# Shaping a minibinder against the flagellar protein FliL

The starting design is a 77-residue minibinder that rests its third and fourth helices, and the loop between them, against FliL from Pseudoalteromonadaceae. Every structure and binding outcome here is computed, with none measured by experiment.

Target sequence: MNRICIALMAFLLVCVSTNSRAESTVGYFGFEPDIITNYIGQSNKKLGYVRVTVDLMLDDVSNIAVVEHHTPLLRDAIVQILSKEPEETIKSLTGREEIRQRCAEKLKTLLKEETGQEIIREVLFTKYLYH

Starting design: SLELLREVVEVALNSSAKTPAGMFDVAIAEYKRRGGDPEVAKLLEEYRKDAAGLPSNPKSDKEVFRKFMASVIILAQ

This is the structural model for those sequences.
Amino acid sequence: MNRICIALMAFLLVCVSTNSRAESTVGYFGFEPDIITNYIGQSNKKLGYVRVTVDLMLDDVSNIAVVEHHTPLLRDAIVQILSKEPEETIKSLTGREEIRQRCAEKLKTLLKEETGQEIIREVLFTKYLYH
Amino acid sequence: SLELLREVVEVALNSSAKTPAGMFDVAIAEYKRRGGDPEVAKLLEEYRKDAAGLPSNPKSDKEVFRKFMASVIILAQ
């Protein structure tokens, strides 16, 4: 093993060390358009509607494209969760937070299953309207 | 009230806190001191935990806090 081979291996180790430092910058992804679904009105037995702006905070901005690729899967999961909620839950602070936490757990699980990584750090509702 | 939440956001942003979790600590203390709704204070504590799990970045830490607080305000209405 000659000195040239040792120097090349040391140079490669130095380059790897200098390039191994990951810079983590939180990414943001917003579902567009807003998520709209129905609920059953308790007093009139008619469909009500809820409109939610959902934002995702990602562990790294580089993961925005991965999230974009899986948007239909993630969007459908949010719709399914919201569509099962009774009117009282949709309209209360405690209920809305429980919905958000269920959405966060579901989306984290789905995306981890698809990508093998913990990409989603948080799910936030930044608009919440109901009729 | 929602106005109290907006006020404590500004207090936290103008504080010496350097991280989103630190900004939450300031906001929570101020909200409780001013007689804020205990259920909203509980929500703030939950969001503080979530914010503490995020990597700190001086360029974005205030924006992260603003985003979390905007969500709290929406949920608390």

Binder helix 3 lies against the target's helical residues E97, R100 and Q101. Helix 4 crosses the target's strands, from Y28 and M57 to the stretch between L124 and Y128, and the binder's tail reaches target R96. Each variant is built on and compared with the current lead, which is initially this design.

## 1. What does S71W do?

It brings a large predicted loss. Binder S71, in helix 4, sits against target L124 and hydrogen-bonds to the backbone of F125. The variant cannot be placed reliably, plausibly because tryptophan removes the hydroxyl and crowds a tight site.

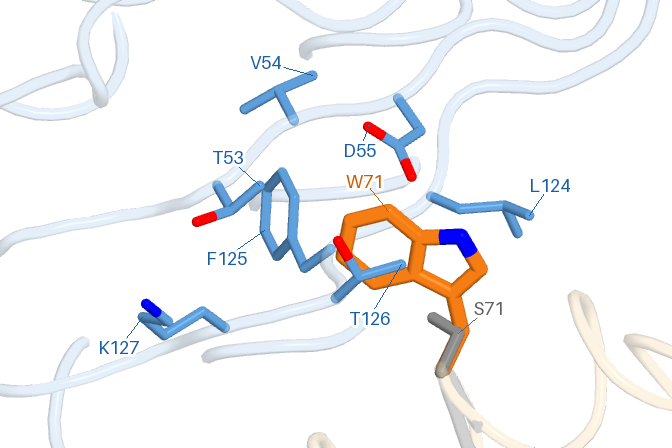
S71W on the earlier pose near target L124, F125 and T126, with the old side chain gray, the new one orange and target residues blue. Here and below, any dashes link polar atoms that lie close in one sampled model; the text follows the consensus of the predictions, so the two can differ.

## 2. How does Y47Q+L75S fare?

The calculation strongly disfavors it. Binder Y47, in helix 3, hydrogen-bonds to target R100 and touches L124, while binder L75, in helix 4, lies against target R96. Smaller polar side chains probably sacrifice that packing, but no dependable pose emerges and neither mutation can be blamed alone.

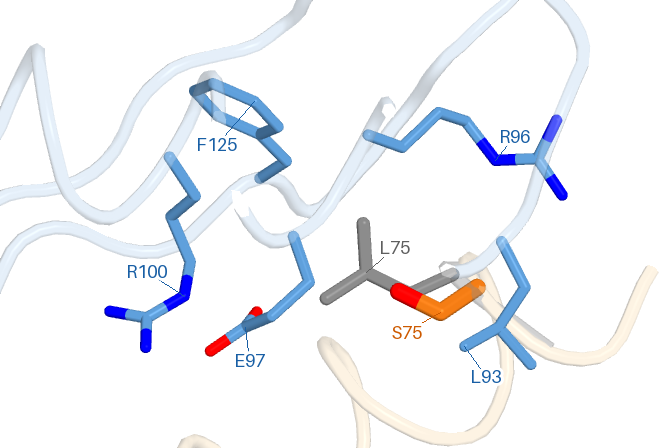
L75S on the earlier pose, near target L93, R96 and F125.

## 3. What follows from K67M+F68S?

Predicted binding is greatly reduced. In binder helix 4, K67 forms a salt bridge with target D55, and F68 covers target M57, E122 and L124. Removing both a charge and a large nonpolar surface may explain why the variant finds no convincing placement.

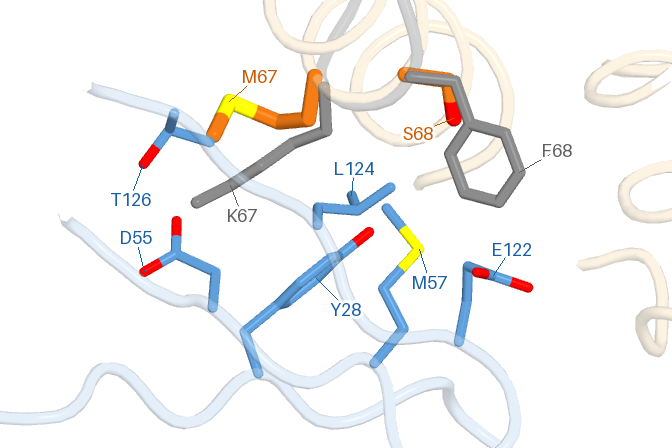
K67M+F68S on the earlier pose, near target Y28, D55, M57 and L124.

## 4. What happens with E46R?

The result is a large predicted gain, and this variant becomes the current lead. Binder E46, in helix 3, hydrogen-bonds to target Q101 but sits near the negatively charged E97. Arginine lies against both and forms a salt bridge with E97, apparently turning repulsion into attraction.

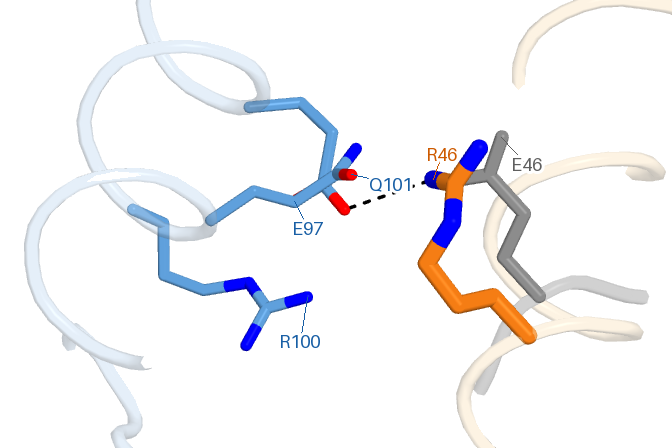
E46R beside target E97, R100 and Q101.

## 5. How does L54V compare?

Predicted binding improves, so the current lead takes on L54V. Leucine in this binder loop rests on target V26 and R121, which valine only grazes. Elsewhere, binder E39 gains contacts with target L93 and T94, while binder Y47 and K67 lose some packing. The binder may be settling differently, though the local contacts do not explain the gain.

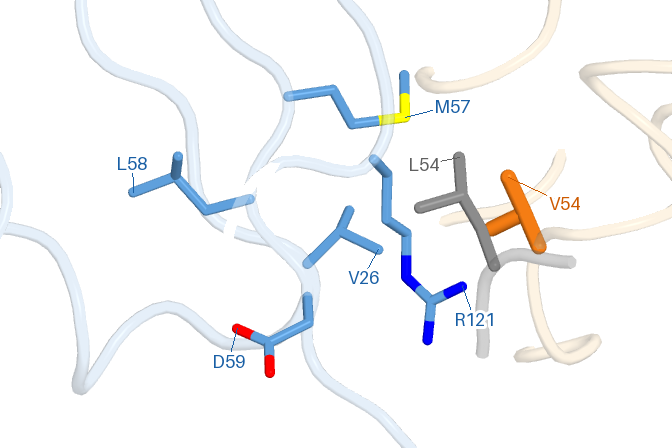
L54V near target V26, M57 and R121.

## 6. What does K67M do on its own?

It causes a large predicted loss. Methionine keeps lysine's contact with target Y28 but cannot form the salt bridge to D55, suggesting that the charged tip matters here.

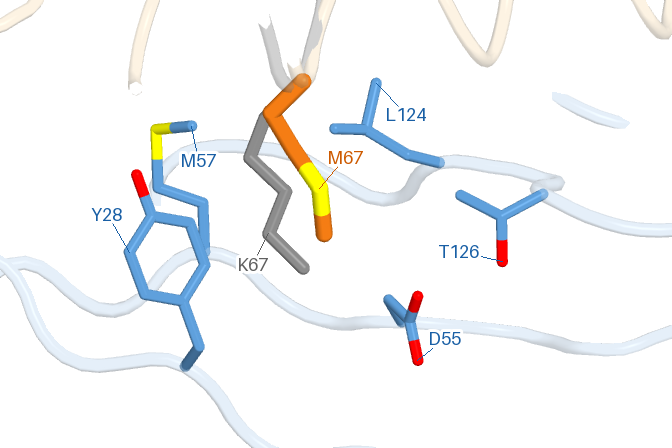
K67M near target Y28 and D55.

## 7. What about K67L?

This variant is strongly disfavored by the calculation. Leucine touches target Y28 and L124 but offers D55 no polar partner, and binder E39 loses its contacts with target L93 and T94. Added nonpolar packing does not appear to compensate.

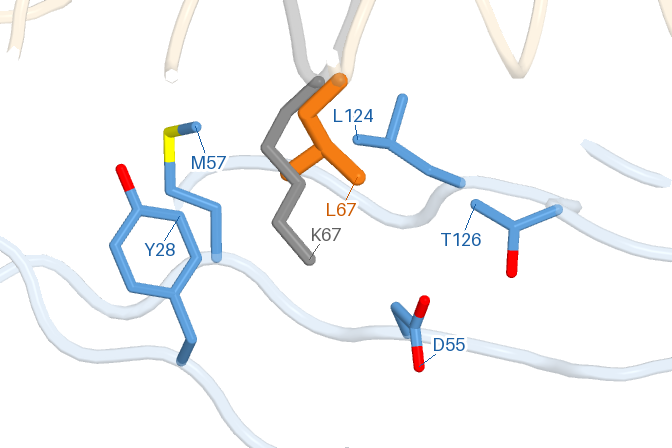
K67L near target Y28, D55 and L124.

## 8. How does R46D+A76L turn out?

Predicted binding falls sharply. Aspartate replaces the arginine paired with target E97, and leucine enlarges a helix 4 residue that only brushes target L93 and R96. Renewed repulsion is a plausible cause, but the pose is unreliable and the two effects cannot be separated.

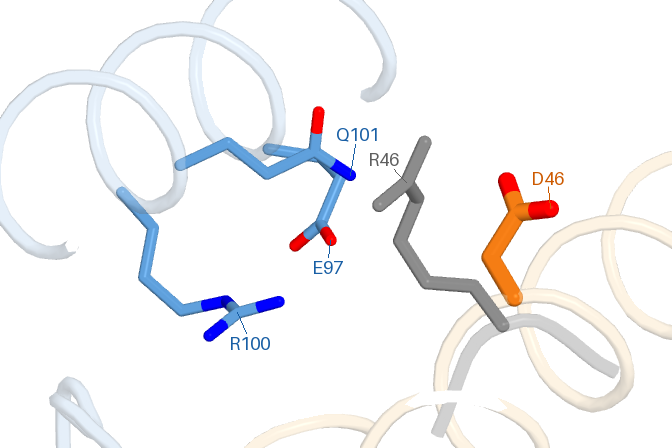
R46D near target E97, R100 and Q101.

## 9. What is the effect of E39Q?

Predicted binding is essentially unchanged, and the current lead keeps E39. Either side chain in helix 3 touches target L93 and hydrogen-bonds to T94, so the charge seems dispensable.

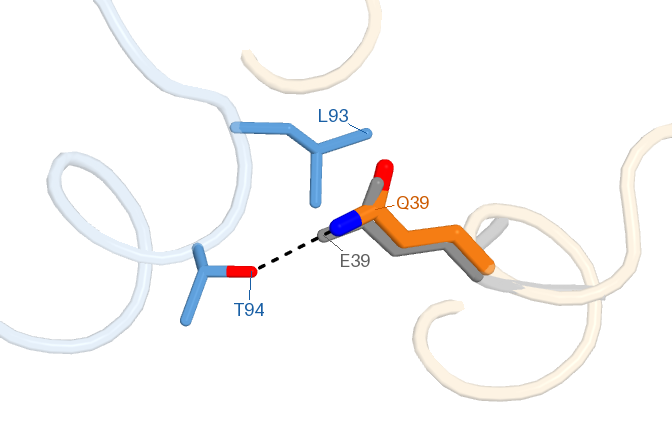
E39Q beside target L93 and T94.

## 10. What comes of D50M+F68M?

The calculation favors the pair, and both join the current lead. Binder D50, in helix 3, forms a salt bridge with target R100 but lies close to the acidic E122. Methionine rests against both, perhaps relieving repulsion at the cost of that bridge. Binder M68 keeps phenylalanine's contact with target M57 but not those with E122 and L124. Either mutation, or both, could account for the gain.

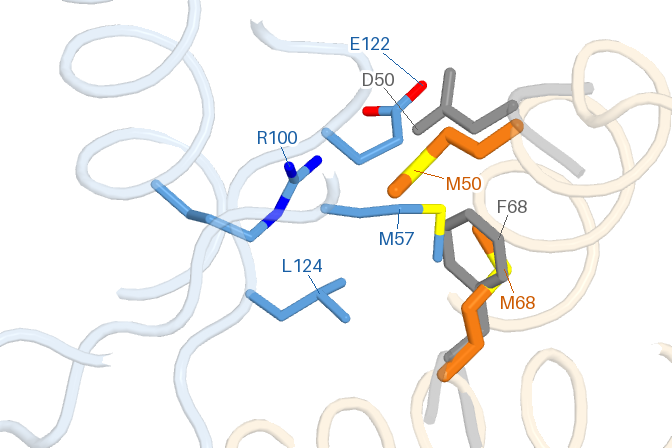
D50M+F68M near target M57, R100, E122 and L124.

## 11. How does S71V fare?

It gives a large predicted loss. Valine still touches target L124 but loses the hydrogen bond to the F125 backbone, and new contacts elsewhere with target E97 do not make up for it. Together with S71W, this suggests that the site needs a small hydrogen-bonding side chain.

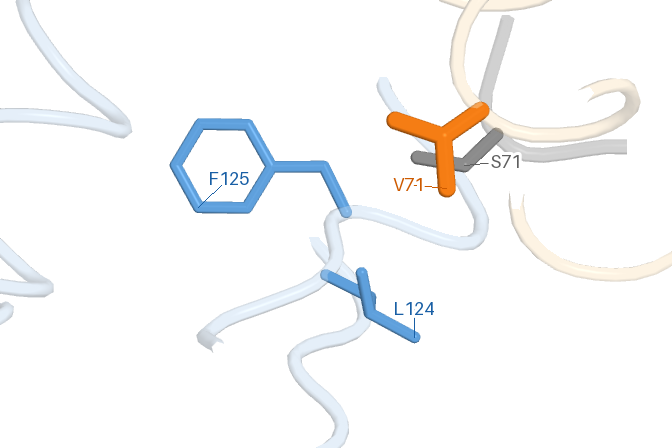
S71V beside target L124 and F125.

## 12. What does L75P do?

Predicted binding is greatly reduced. Leucine lies against target R96 and F125, and its backbone hydrogen-bonds to R96. Proline makes no lasting target contact, and binder Q77 also loses its backbone bond to target R96. The rigid ring may distort the end of helix 4.

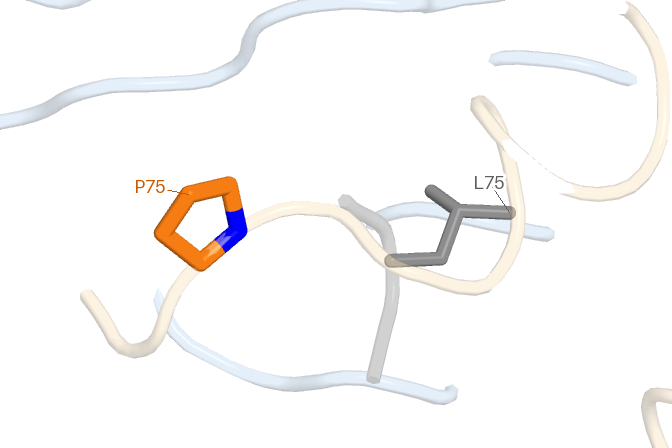
L75P with the old binder laid onto the new pose and no target residue near enough to draw.

## 13. What happens with I74W?

The outcome is a predicted loss. Isoleucine in helix 4 rests on target T126, K127 and Y128. Tryptophan keeps these contacts, reaches L129 and hydrogen-bonds to the T126 backbone. The contacts do not explain the loss, though the bulky ring may be awkward to accommodate.

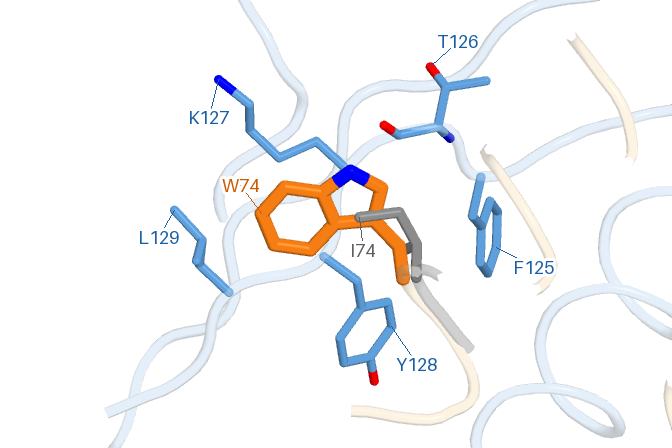
I74W along target T126, K127, Y128 and L129.

## 14. How does E63V compare?

The calculation shows no clear preference, so E63 stays. Both side chains at this helix 4 position only skim target Y28, as might be expected at the edge of an interface.

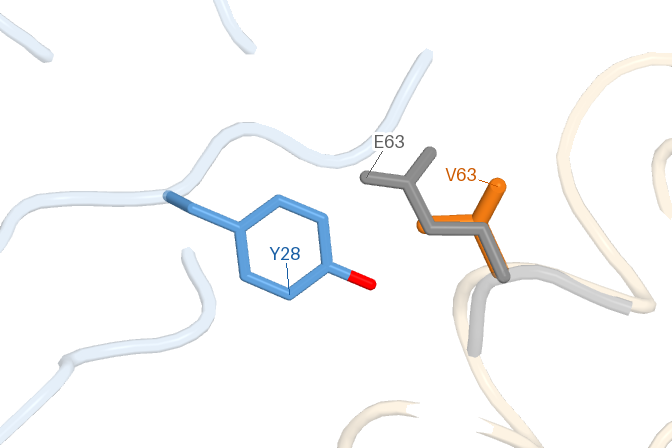
E63V near target Y28.

## 15. What is the effect of K67Y?

Predicted binding is about the same, and K67 is retained. In the current lead, lysine touches target Y28 without a steady salt bridge. Tyrosine lies against target Y28, D55, L124 and T126 and hydrogen-bonds to D55. Its polar tip may explain why it is tolerated where methionine and leucine are not, although those were tested in an earlier lead.

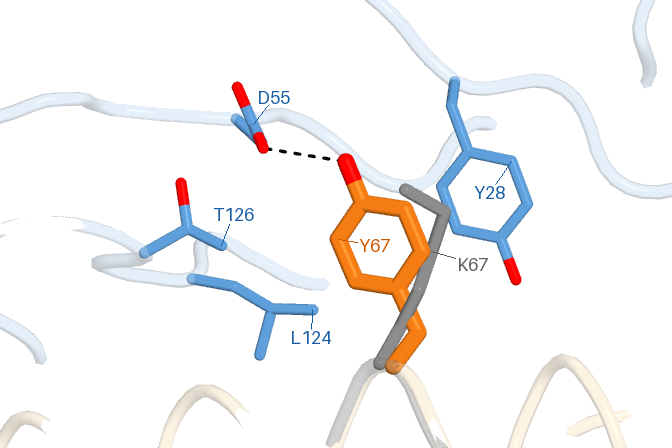
K67Y among target Y28, D55, L124 and T126.

## 16. What follows from R46K?

There is no clear predicted gain or loss, and R46 stays. Lysine preserves the salt bridge with target E97 and hydrogen-bonds to Q101, suggesting that positive charge matters more than the particular side chain.

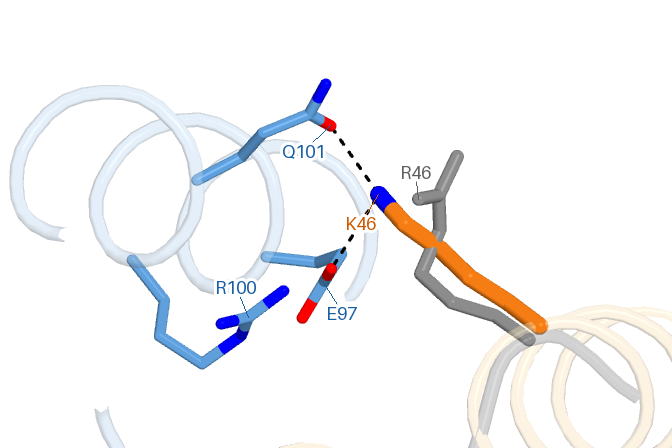
R46K beside target E97, R100 and Q101.

## Which design comes out ahead?

The overall best carries E46R+D50M+L54V+F68M, with a large predicted gain over the start and a confidently modelled interface.

Final design: SLELLREVVEVALNSSAKTPAGMFDVAIAEYKRRGGDPEVAKLLERYRKMAAGVPSNPKSDKEVFRKMMASVIILAQ

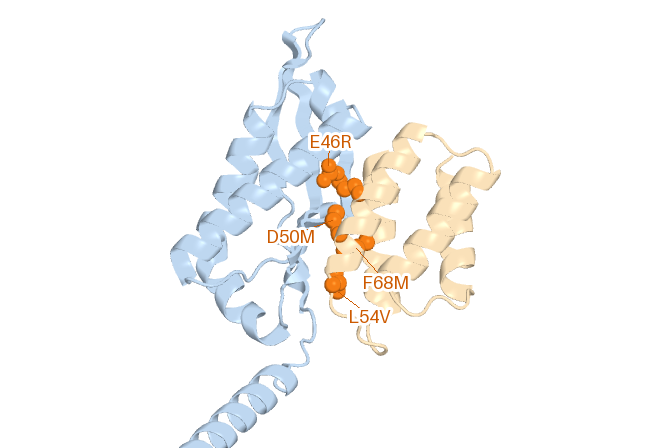
The final complex, with the target pale blue, the binder pale orange and the side chains that differ from the start as orange spheres.

## What does FliL want from a binder?

On binder helix 3, the predictions favor arginine or lysine at position 46, facing target E97, alongside Y47 bonded to target R100. They also favor methionines at binder positions 50 and 68, tested only together, and valine over leucine at loop position 54.

On binder helix 4, they favor serine at 71 to meet the target's F125 backbone, isoleucine at 74 along the strand, and leucine at 75 against target R96. Position 67 suits lysine or tyrosine, which can rest on target Y28 and offer D55 a polar group. Binder positions 39 and 63 tolerate the mutations tried.

The calculations argue against negative charge at binder position 46, purely nonpolar residues at 67, larger side chains lacking the hydroxyl at 71, tryptophan at 74 and proline at 75.